# Nanobody mutations against a polyhydroxyalkanoic acid system protein

The target is a polyhydroxyalkanoic acid system protein from a Planctomycetaceae bacterium.

Target sequence: MPAFNAETPHVLGQSEAVERLKSFVDNIREQFKEQVSEMNGEWDDSSLQFSLTTYGFTITGTLNVEDNRVHVDGQLPFAAVAFRGKIQQAIEQELSRALA

Starting nanobody, numbered sequentially along the chain: QVQLQESGGGLVQPGGSLRLSCAASGSNFTINAAGWYRQAPGKQREPVAISYKDVPPQYAEPVKGRFTISRDNAQNKVYLQMNSLKPEDTAVYYCWLRLSGGEPGSWGQGTQVTVSS

The two are predicted to dock like this:
Amino acid sequence: MPAFNAETPHVLGQSEAVERLKSFVDNIREQFKEQVSEMNGEWDDSSLQFSLTTYGFTITGTLNVEDNRVHVDGQLPFAAVAFRGKIQQAIEQELSRALA
Amino acid sequence: QVQLQESGGGLVQPGGSLRLSCAASGSNFTINAAGWYRQAPGKQREPVAISYKDVPPQYAEPVKGRFTISRDNAQNKVYLQMNSLKPEDTAVYYCWLRLSGGEPGSWGQGTQVTVSS
Repeated sequence: MPAFNAETPHVLGQSEAVERLKSFVDNIREQFKEQVSEMNGEWDDSSLQFSLTTYGFTITGTLNVEDNRVHVDGQLPFAAVAFRGKIQQAIEQELSRALA
Repeated sequence: QVQLQESGGGLVQPGGSLRLSCAASGSNFTINAAGWYRQAPGKQREPVAISYKDVPPQYAEPVKGRFTISRDNAQNKVYLQMNSLKPEDTAVYYCWLRLSGGEPGSWGQGTQVTVSS
């Protein structure tokens, strides 16, 4: 399965970053209703196991919150491989906004 | 593969200033995110300044108002202007870049900053 990753540094510390991202995830469907049709996730302490459907592609993975960065390791369907770079950039940009 | 080279570190008195520079060399990349990190002896590496396109720069609380991150995308350089330096700013400073193309972020080798009388 094709892999992707995203990495977003932050200066918040783990606890504040988790709080921001829980809020971001809770509102992602409404905030991006033109792009995101489904978002499911389960938090385990500072890790989120997620499934996100965007433009008909379902992306899955794990988001890990650390004291100094957020790191996503995920998988995307073969049909989306050509968009891996754009997907990674979009994820990083929105995480950067949520953590700013 | 991108190579990062920091420069501008050194010994400076408290209250002094330094400008760190990070030059990226390699082929066919754009810089999506840039950061400066530091690591003091016996401590974990921590971010001090972060720049992402179209997002306000972020600074760690101890350096707010004293440090400024900037980028020159035409020259593939990232800078950290450090003013009003304090002994607690003593650390190895690392440049970190996240590039287009999906590769993990790249680190420089680090440059020592020592703030001492």

All structures and effects on binding here are a prediction model's estimates, presumably reasonable but never measured.

## CDR2 and CDR3 at the target's two ends

Trial 1, Gln58→Arg + Gly105→His, ranks worse than the starting design, which remains the incumbent. In the binder's CDR2, Gln58 rests against the target's last residue, Ala100, while in CDR3 the backbone of Gly105 hydrogen-bonds to target Glu7. Both replacements add bulk and might disturb these contacts, but the variant cannot be placed reliably enough to tell.

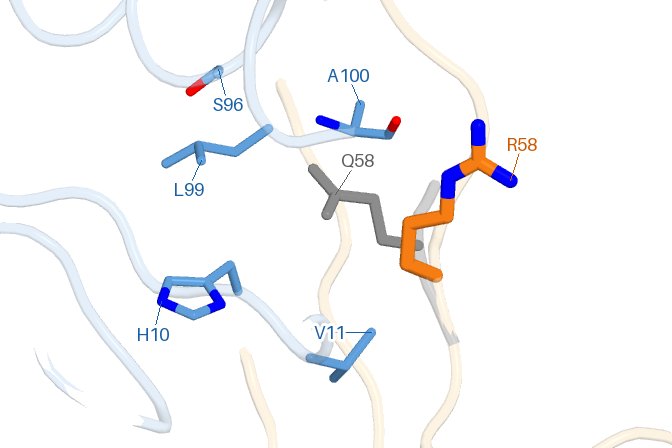
Gln58→Arg near target Val11, Leu99 and Ala100, with the old side chain gray, the new one orange and target residues blue. Here and below, any dashes link polar atoms that lie close in one sampled model; a bond that most other predictions lack is treated as absent in the text.

In trial 2, Arg98→Lys in CDR3 is strongly favored by the calculation and gives a new incumbent. The arginine hydrogen-bonds to target Asn5 and forms a salt bridge with target Glu92. Lysine keeps the salt bridge, releases Asn5 and lies along target Glu7. In the binder's CDR2, Tyr52 gains a hydrogen bond to the backbone of target Pro9, and both Tyr52 and Val55 reach target Ala100. The smaller charged group may let the binder settle differently between the target's strand and helix.

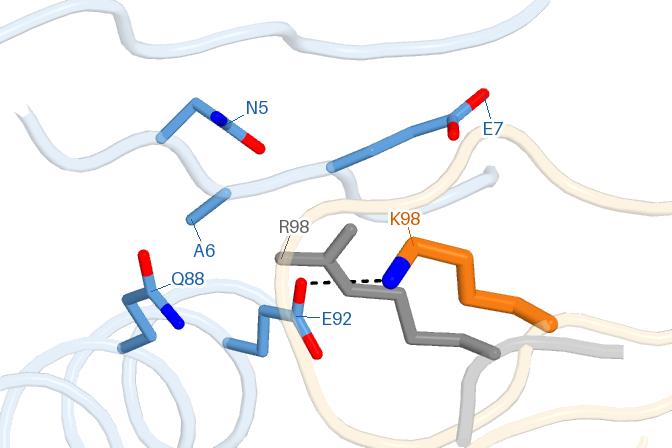
Arg98→Lys with target Asn5, Glu7 and Glu92.

Lys98→Tyr + Pro104→Val, trial 3, ranks far worse than the incumbent. Tyrosine has no positive charge to pair with target Glu92. Binder Pro104 only grazes target Glu7, although replacing its ring could loosen CDR3. With no dependable model of this complex, both explanations are tentative.

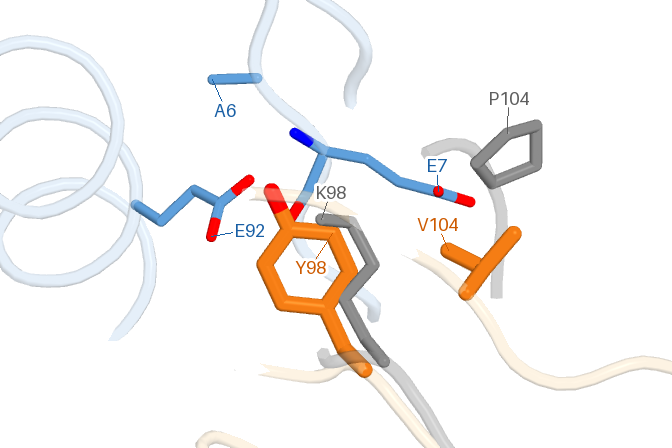
Lys98→Tyr + Pro104→Val laid onto the earlier design's pose, with target Ala6, Glu7 and Glu92.

Trial 4 combines Lys53→Leu + Lys98→Asn and is predicted to diminish binding sharply. Lys53 in CDR2 makes only glancing contact with target Gln89, whereas Lys98 supplies the salt bridge to target Glu92, which a short, neutral asparagine cannot form. Losing that charge is a plausible cause, but the binder's position is uncertain and the two mutations are not separated.

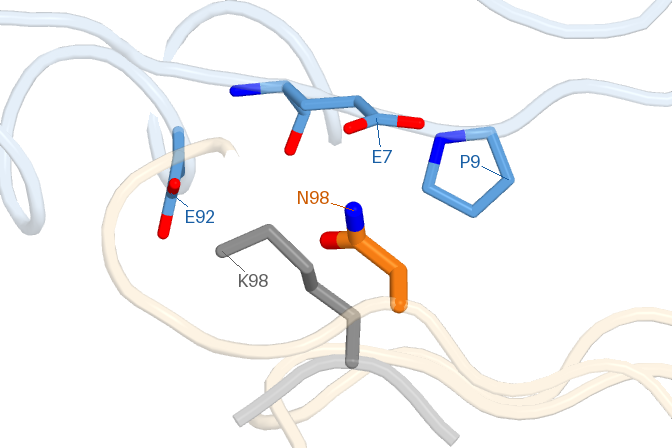
Lys98→Asn with target Glu7, Pro9 and Glu92.

## CDR1 and the target helix

The single mutation of trial 5, Ala33→Arg, is disfavored by the calculation. Binder Ala33 has no consistent partner on the target. Arginine reaches the helix, leaning on target Glu92 and hydrogen-bonding to its backbone and to target Ser96, while binder Tyr52 loses touch with target Ala100. The added bonds alone do not explain the result; perhaps the long, charged side chain crowds Tyr52.

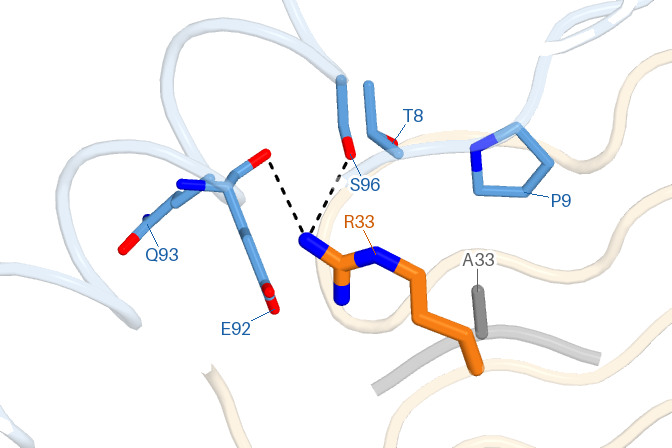
Ala33→Arg with target Pro9, Glu92 and Ser96.

Trial 6, Asn32→Tyr + Ala33→Ile, is predicted to boost binding, and both mutations enter the incumbent. The binder trades the hydrogen bond from Asn32 to target Glu92 for a tyrosine that covers target Glu92 and Gln93 and bonds to the Gln93 backbone. Ile33 meets target Pro9, a natural partner for a nonpolar side chain, as binder Tyr52 stops resting on that ring. The backbone of binder Gly102 also gains a hydrogen bond to target Glu92. Either mutation, or both, could account for the gain.

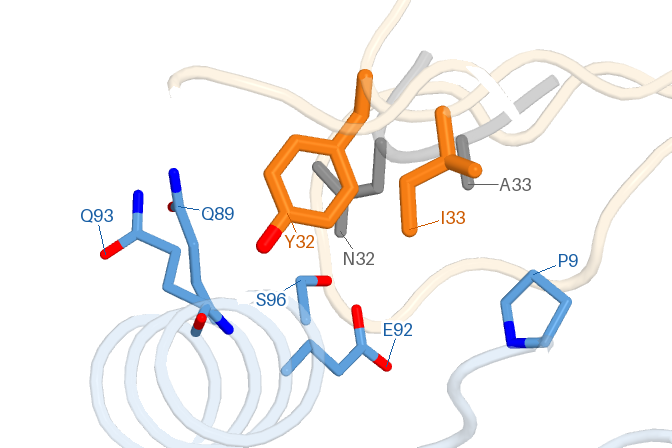
Asn32→Tyr + Ala33→Ile with target Pro9, Glu92 and Gln93.

## Between the target's strand and helix

In trial 7, Tyr32→Glu + Tyr52→Phe ranks much worse. Glutamate gives up the binder's hold on target Glu92 and Gln93, merely brushes target Gln89, and brings negative charge toward an acidic patch. Phenylalanine stays against target Ser96 but leaves Ala100 and lacks the hydroxyl needed to bond to the Pro9 backbone. Binder Gly102 loses its hydrogen bond too. New bonds from binder Gln58 to the backbones of target Val11 and Leu99 apparently do not compensate.

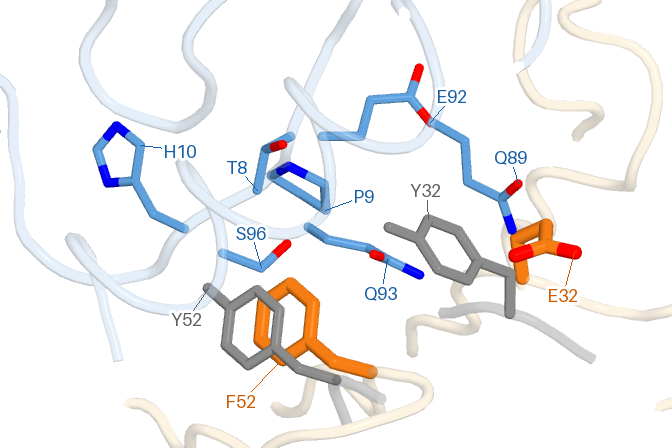
Tyr32→Glu + Tyr52→Phe with target Pro9, Gln89, Glu92, Gln93 and Ser96.

The calculation strongly disfavors trial 8, Trp96→Phe + Gly102→Leu, both in CDR3. Tryptophan lies against target Pro9, and the smaller phenylalanine makes no lasting target contact. Leu102 touches target Gly85 but lacks the glycine's backbone hydrogen bond to target Glu92. Although binder Lys98 picks up a bond to the backbone of target Glu7, the losses on both strand and helix probably outweigh it.

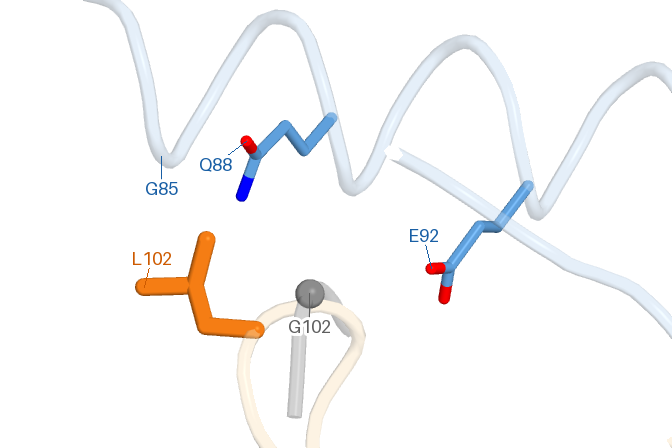
Gly102→Leu with target Gly85, Gln88 and Glu92.

Trial 9 makes one mutation, Tyr52→Trp, and predicted binding falls steeply. Tryptophan still sits against target Ser96 and Ala100, and it hydrogen-bonds to target Thr8 and Ser96, but the bond to the Pro9 backbone is gone. This suggests that the site depends on tyrosine's particular shape and hydroxyl position, which a larger aromatic ring cannot reproduce.

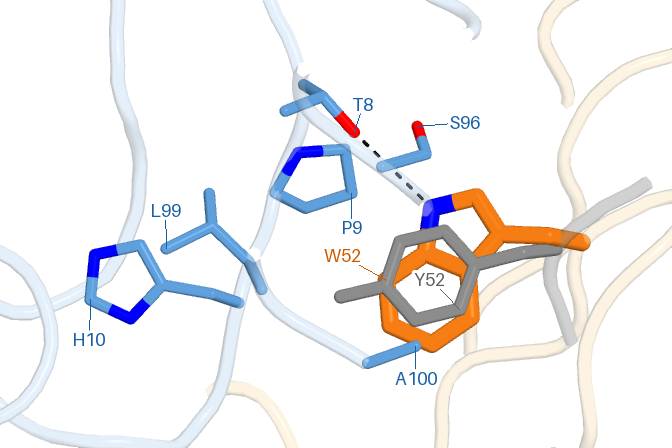
Tyr52→Trp with target Thr8, Pro9, Ser96 and Ala100.

Gln58→Ala + Lys98→Arg, trial 10, ranks about level with the incumbent and is not carried forward. Alanine preserves the contact with target Ala100, and arginine forms salt bridges with target Glu7 as well as Glu92. Binder Tyr52 gains contact with target Thr8, and binder Val55 with target Ser96, but binder Gly102 loses its hydrogen bond. Lysine's large advantage in trial 2 may therefore depend on the surrounding residues, or the alanine may offset a cost here.

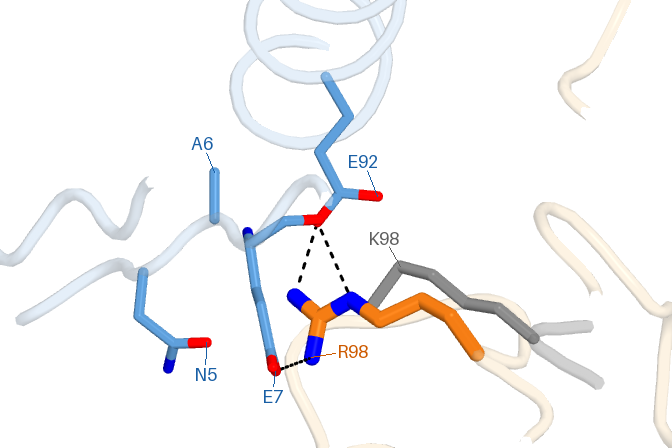
Lys98→Arg with target Asn5, Glu7 and Glu92.

Trial 11, Tyr52→Arg + Tyr59→Phe, ranks far worse. Arginine keeps the hydrogen bond to the backbone of target Pro9 and adds bonds to target Thr8 and Ser96, but no longer covers Ala100. Binder Val55 leaves target Arg97, while binder Gln58 bonds to the backbone of target Leu99. Binder position 59 only skims target Val11 with either ring, so position 52 is the likelier cause. The Pro9 bond seems insufficient without tyrosine's flat, uncharged ring.

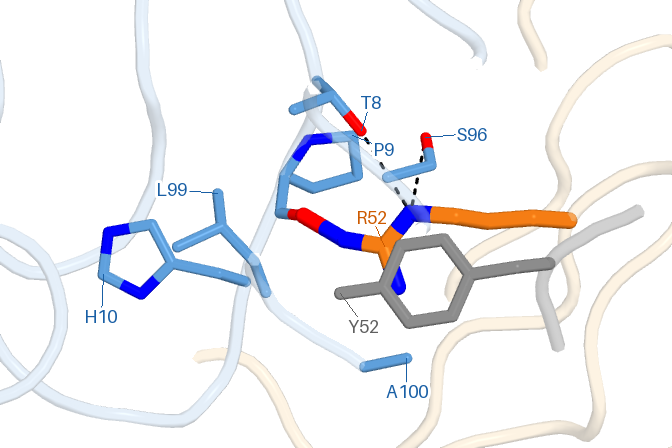
Tyr52→Arg with target Thr8, Pro9, Ser96 and Ala100.

## Beside target Val11 and Gln89

In trial 12, Tyr59→Arg + Gly102→Ile is predicted to diminish binding. Binder position 59 remains at the fringe of target Val11. Ile102 loses the backbone hydrogen bond to target Glu92 and finds no stable contact in exchange, while binder Glu103 comes close to that same glutamate. A branched residue may reshape CDR3 and bring these like charges together, a cost that a new bond from binder Tyr32 to the backbone of target Gln89 seemingly fails to cover.

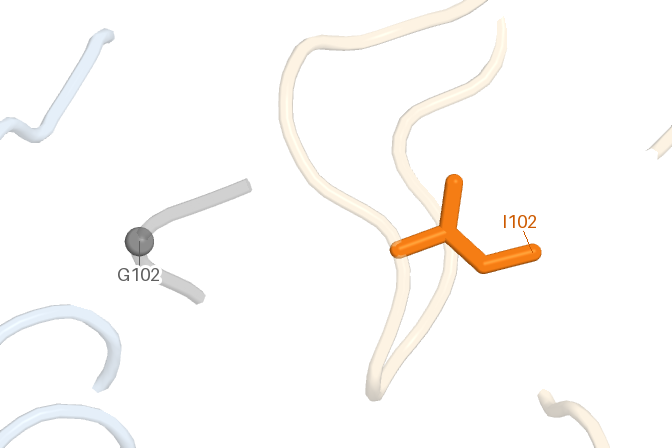
Gly102→Ile with the old binder laid onto the new pose and no target residue close enough to be drawn.

Tyr32→Ser + Ile50→Trp, trial 13, is heavily disfavored by the calculation. Serine is too small to cover target Glu92 and Gln93 as the tyrosine does. In CDR2, Ile50 fits against target Pro9, His10 and Val11, where tryptophan may be too bulky. The prediction settles on no clear binding mode, so neither idea can be checked against contacts.

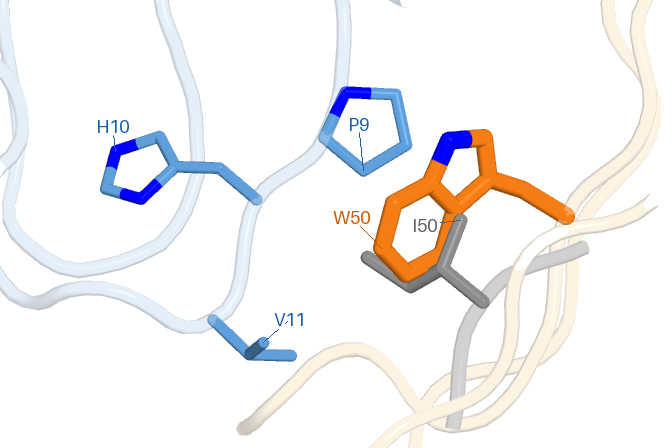
Ile50→Trp with target Pro9, His10 and Val11.

Trial 14, Gln58→Ala + Gly101→Pro, ranks better and becomes the incumbent. Ala58 maintains the binder's contact with target Ala100. Where Gly101 hardly reaches target Gln89 and Glu92, proline rests against Gln89 and may also stiffen CDR3. Binder Tyr52 now lies against target Thr8 and Pro9, and binder Val55 against target Ser96. The Thr8 and Ser96 contacts also appear in trial 10, hinting that they come with Ala58, but neither mutation is tested alone.

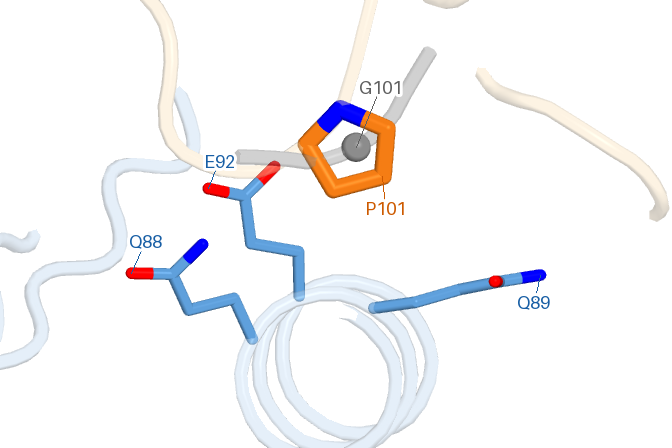
Gly101→Pro with target Gln88, Gln89 and Glu92.

## Around target Pro9 and Glu92

Trial 15 introduces Tyr52→Asp + Gly102→Ala, and the predicted loss of binding is large. Tyr52 spans target Thr8, Pro9, Ser96 and Ala100, a gap that a short, charged aspartate is unlikely to fill. Even alanine could alter the binder backbone that Gly102 presents to target Glu92. The modelled complex is too uncertain to show which matters more.

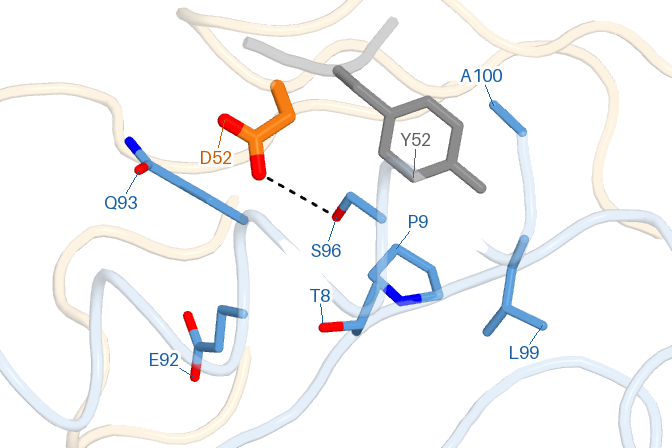
Tyr52→Asp with target Thr8, Pro9, Ser96 and Ala100.

Lys98→Tyr on its own, in trial 16, ranks far worse. Tyrosine retains the hydrogen bond to the backbone of target Glu7 and lies against target Glu7 and Glu92, but the salt bridge disappears. Binder Gly102 loses its bond to Glu92, and binder Tyr52 its close fit with target Thr8 and Pro9. New contacts from binder Tyr32, Trp96 and Pro101 do not rescue the design. Together with trials 3 and 4, this points to a need for positive charge at position 98.

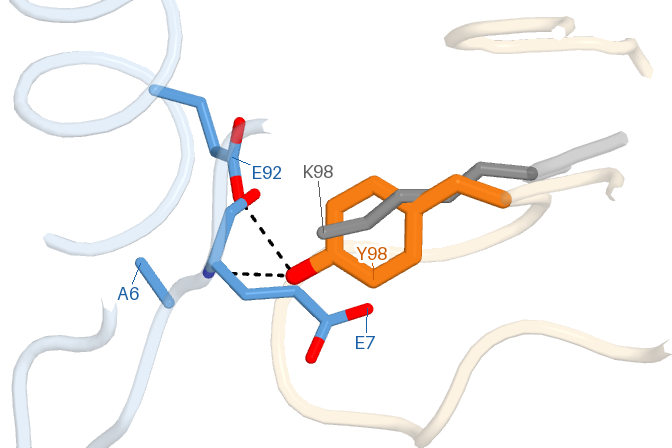
Lys98→Tyr with target Ala6, Glu7 and Glu92.

The calculation disfavors trial 17, Ile50→Phe + Val55→Thr, both in CDR2. Phenylalanine touches the same target residues as isoleucine, Pro9, His10 and Val11, so the contacts reveal no cost there. Threonine stays against target Arg97 but leaves Ser96. A polar hydroxyl in place of valine's methyl may suit this helix surface less well, though the larger ring could also contribute.

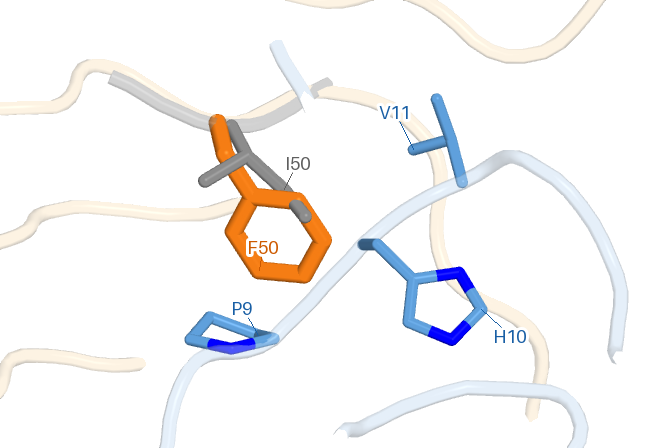
Ile50→Phe with target Pro9, His10 and Val11.

In trial 18, Ile50→Asn + Gly102→Ser is predicted to diminish binding greatly. Asparagine puts a polar amide where the binder's isoleucine covers target Pro9, His10 and Val11, and serine may disturb the backbone hydrogen bond to target Glu92. Both are inferences, since no trustworthy arrangement of the complex emerges.

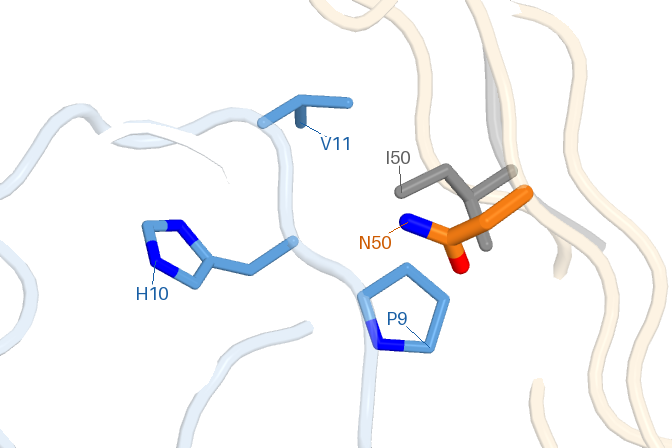
Ile50→Asn with target Pro9, His10 and Val11.

## The whole interface

The best design overall is the incumbent from trial 14, carrying Asn32→Tyr + Ala33→Ile + Gln58→Ala + Arg98→Lys + Gly101→Pro. It ranks far better than the start, and its interface is predicted with confidence.

Final sequence: QVQLQESGGGLVQPGGSLRLSCAASGSNFTIYIAGWYRQAPGKQREPVAISYKDVPPAYAEPVKGRFTISRDNAQNKVYLQMNSLKPEDTAVYYCWLKLSPGEPGSWGQGTQVTVSS

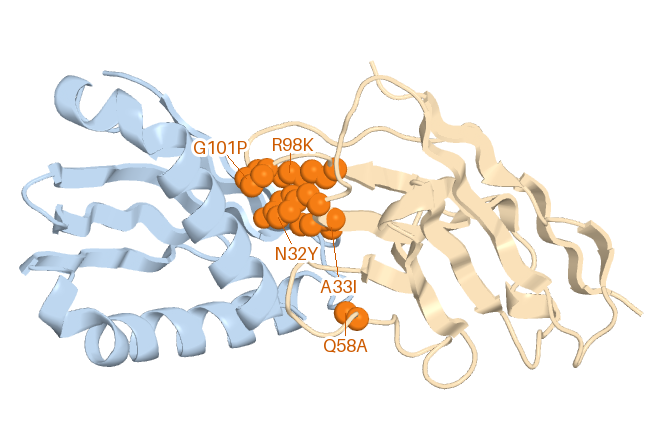
The whole final complex, with the target pale blue, the binder pale orange and side chains that differ from the start as orange spheres.

The predictions favor a binder that spans the target's N-terminal strand and C-terminal helix. Single mutations give the clearest evidence for two binder positions. Position 98 needs a positive charge facing target Glu92, with lysine preferred at first and arginine comparable in one later pairing. Position 52 suits tyrosine, which lies between target Thr8, Pro9, Ser96 and Ala100 and hydrogen-bonds to the Pro9 backbone.

The other preferences rest mainly on paired mutations and are less certain. Target Pro9 through Val11 is best met by nonpolar side chains: binder Ile33, Ile50 and Trp96, alongside the untested framework residue Pro47. Along the helix and chain end, the favored binder residues are Tyr32 at target Glu92, Pro101 at Gln89, Val55 at Ser96 and Arg97, and Ala58 at Ala100. Binder Gly102 offers its backbone to target Glu92, and every variant replacing it ranks worse.

The predictions argue against a neutral residue at binder position 98, replacing Tyr52, arginine at 33, bulky or polar residues at 50, and acidic side chains near target Glu92. They also disfavor several designs that add hydrogen bonds while giving up these contacts.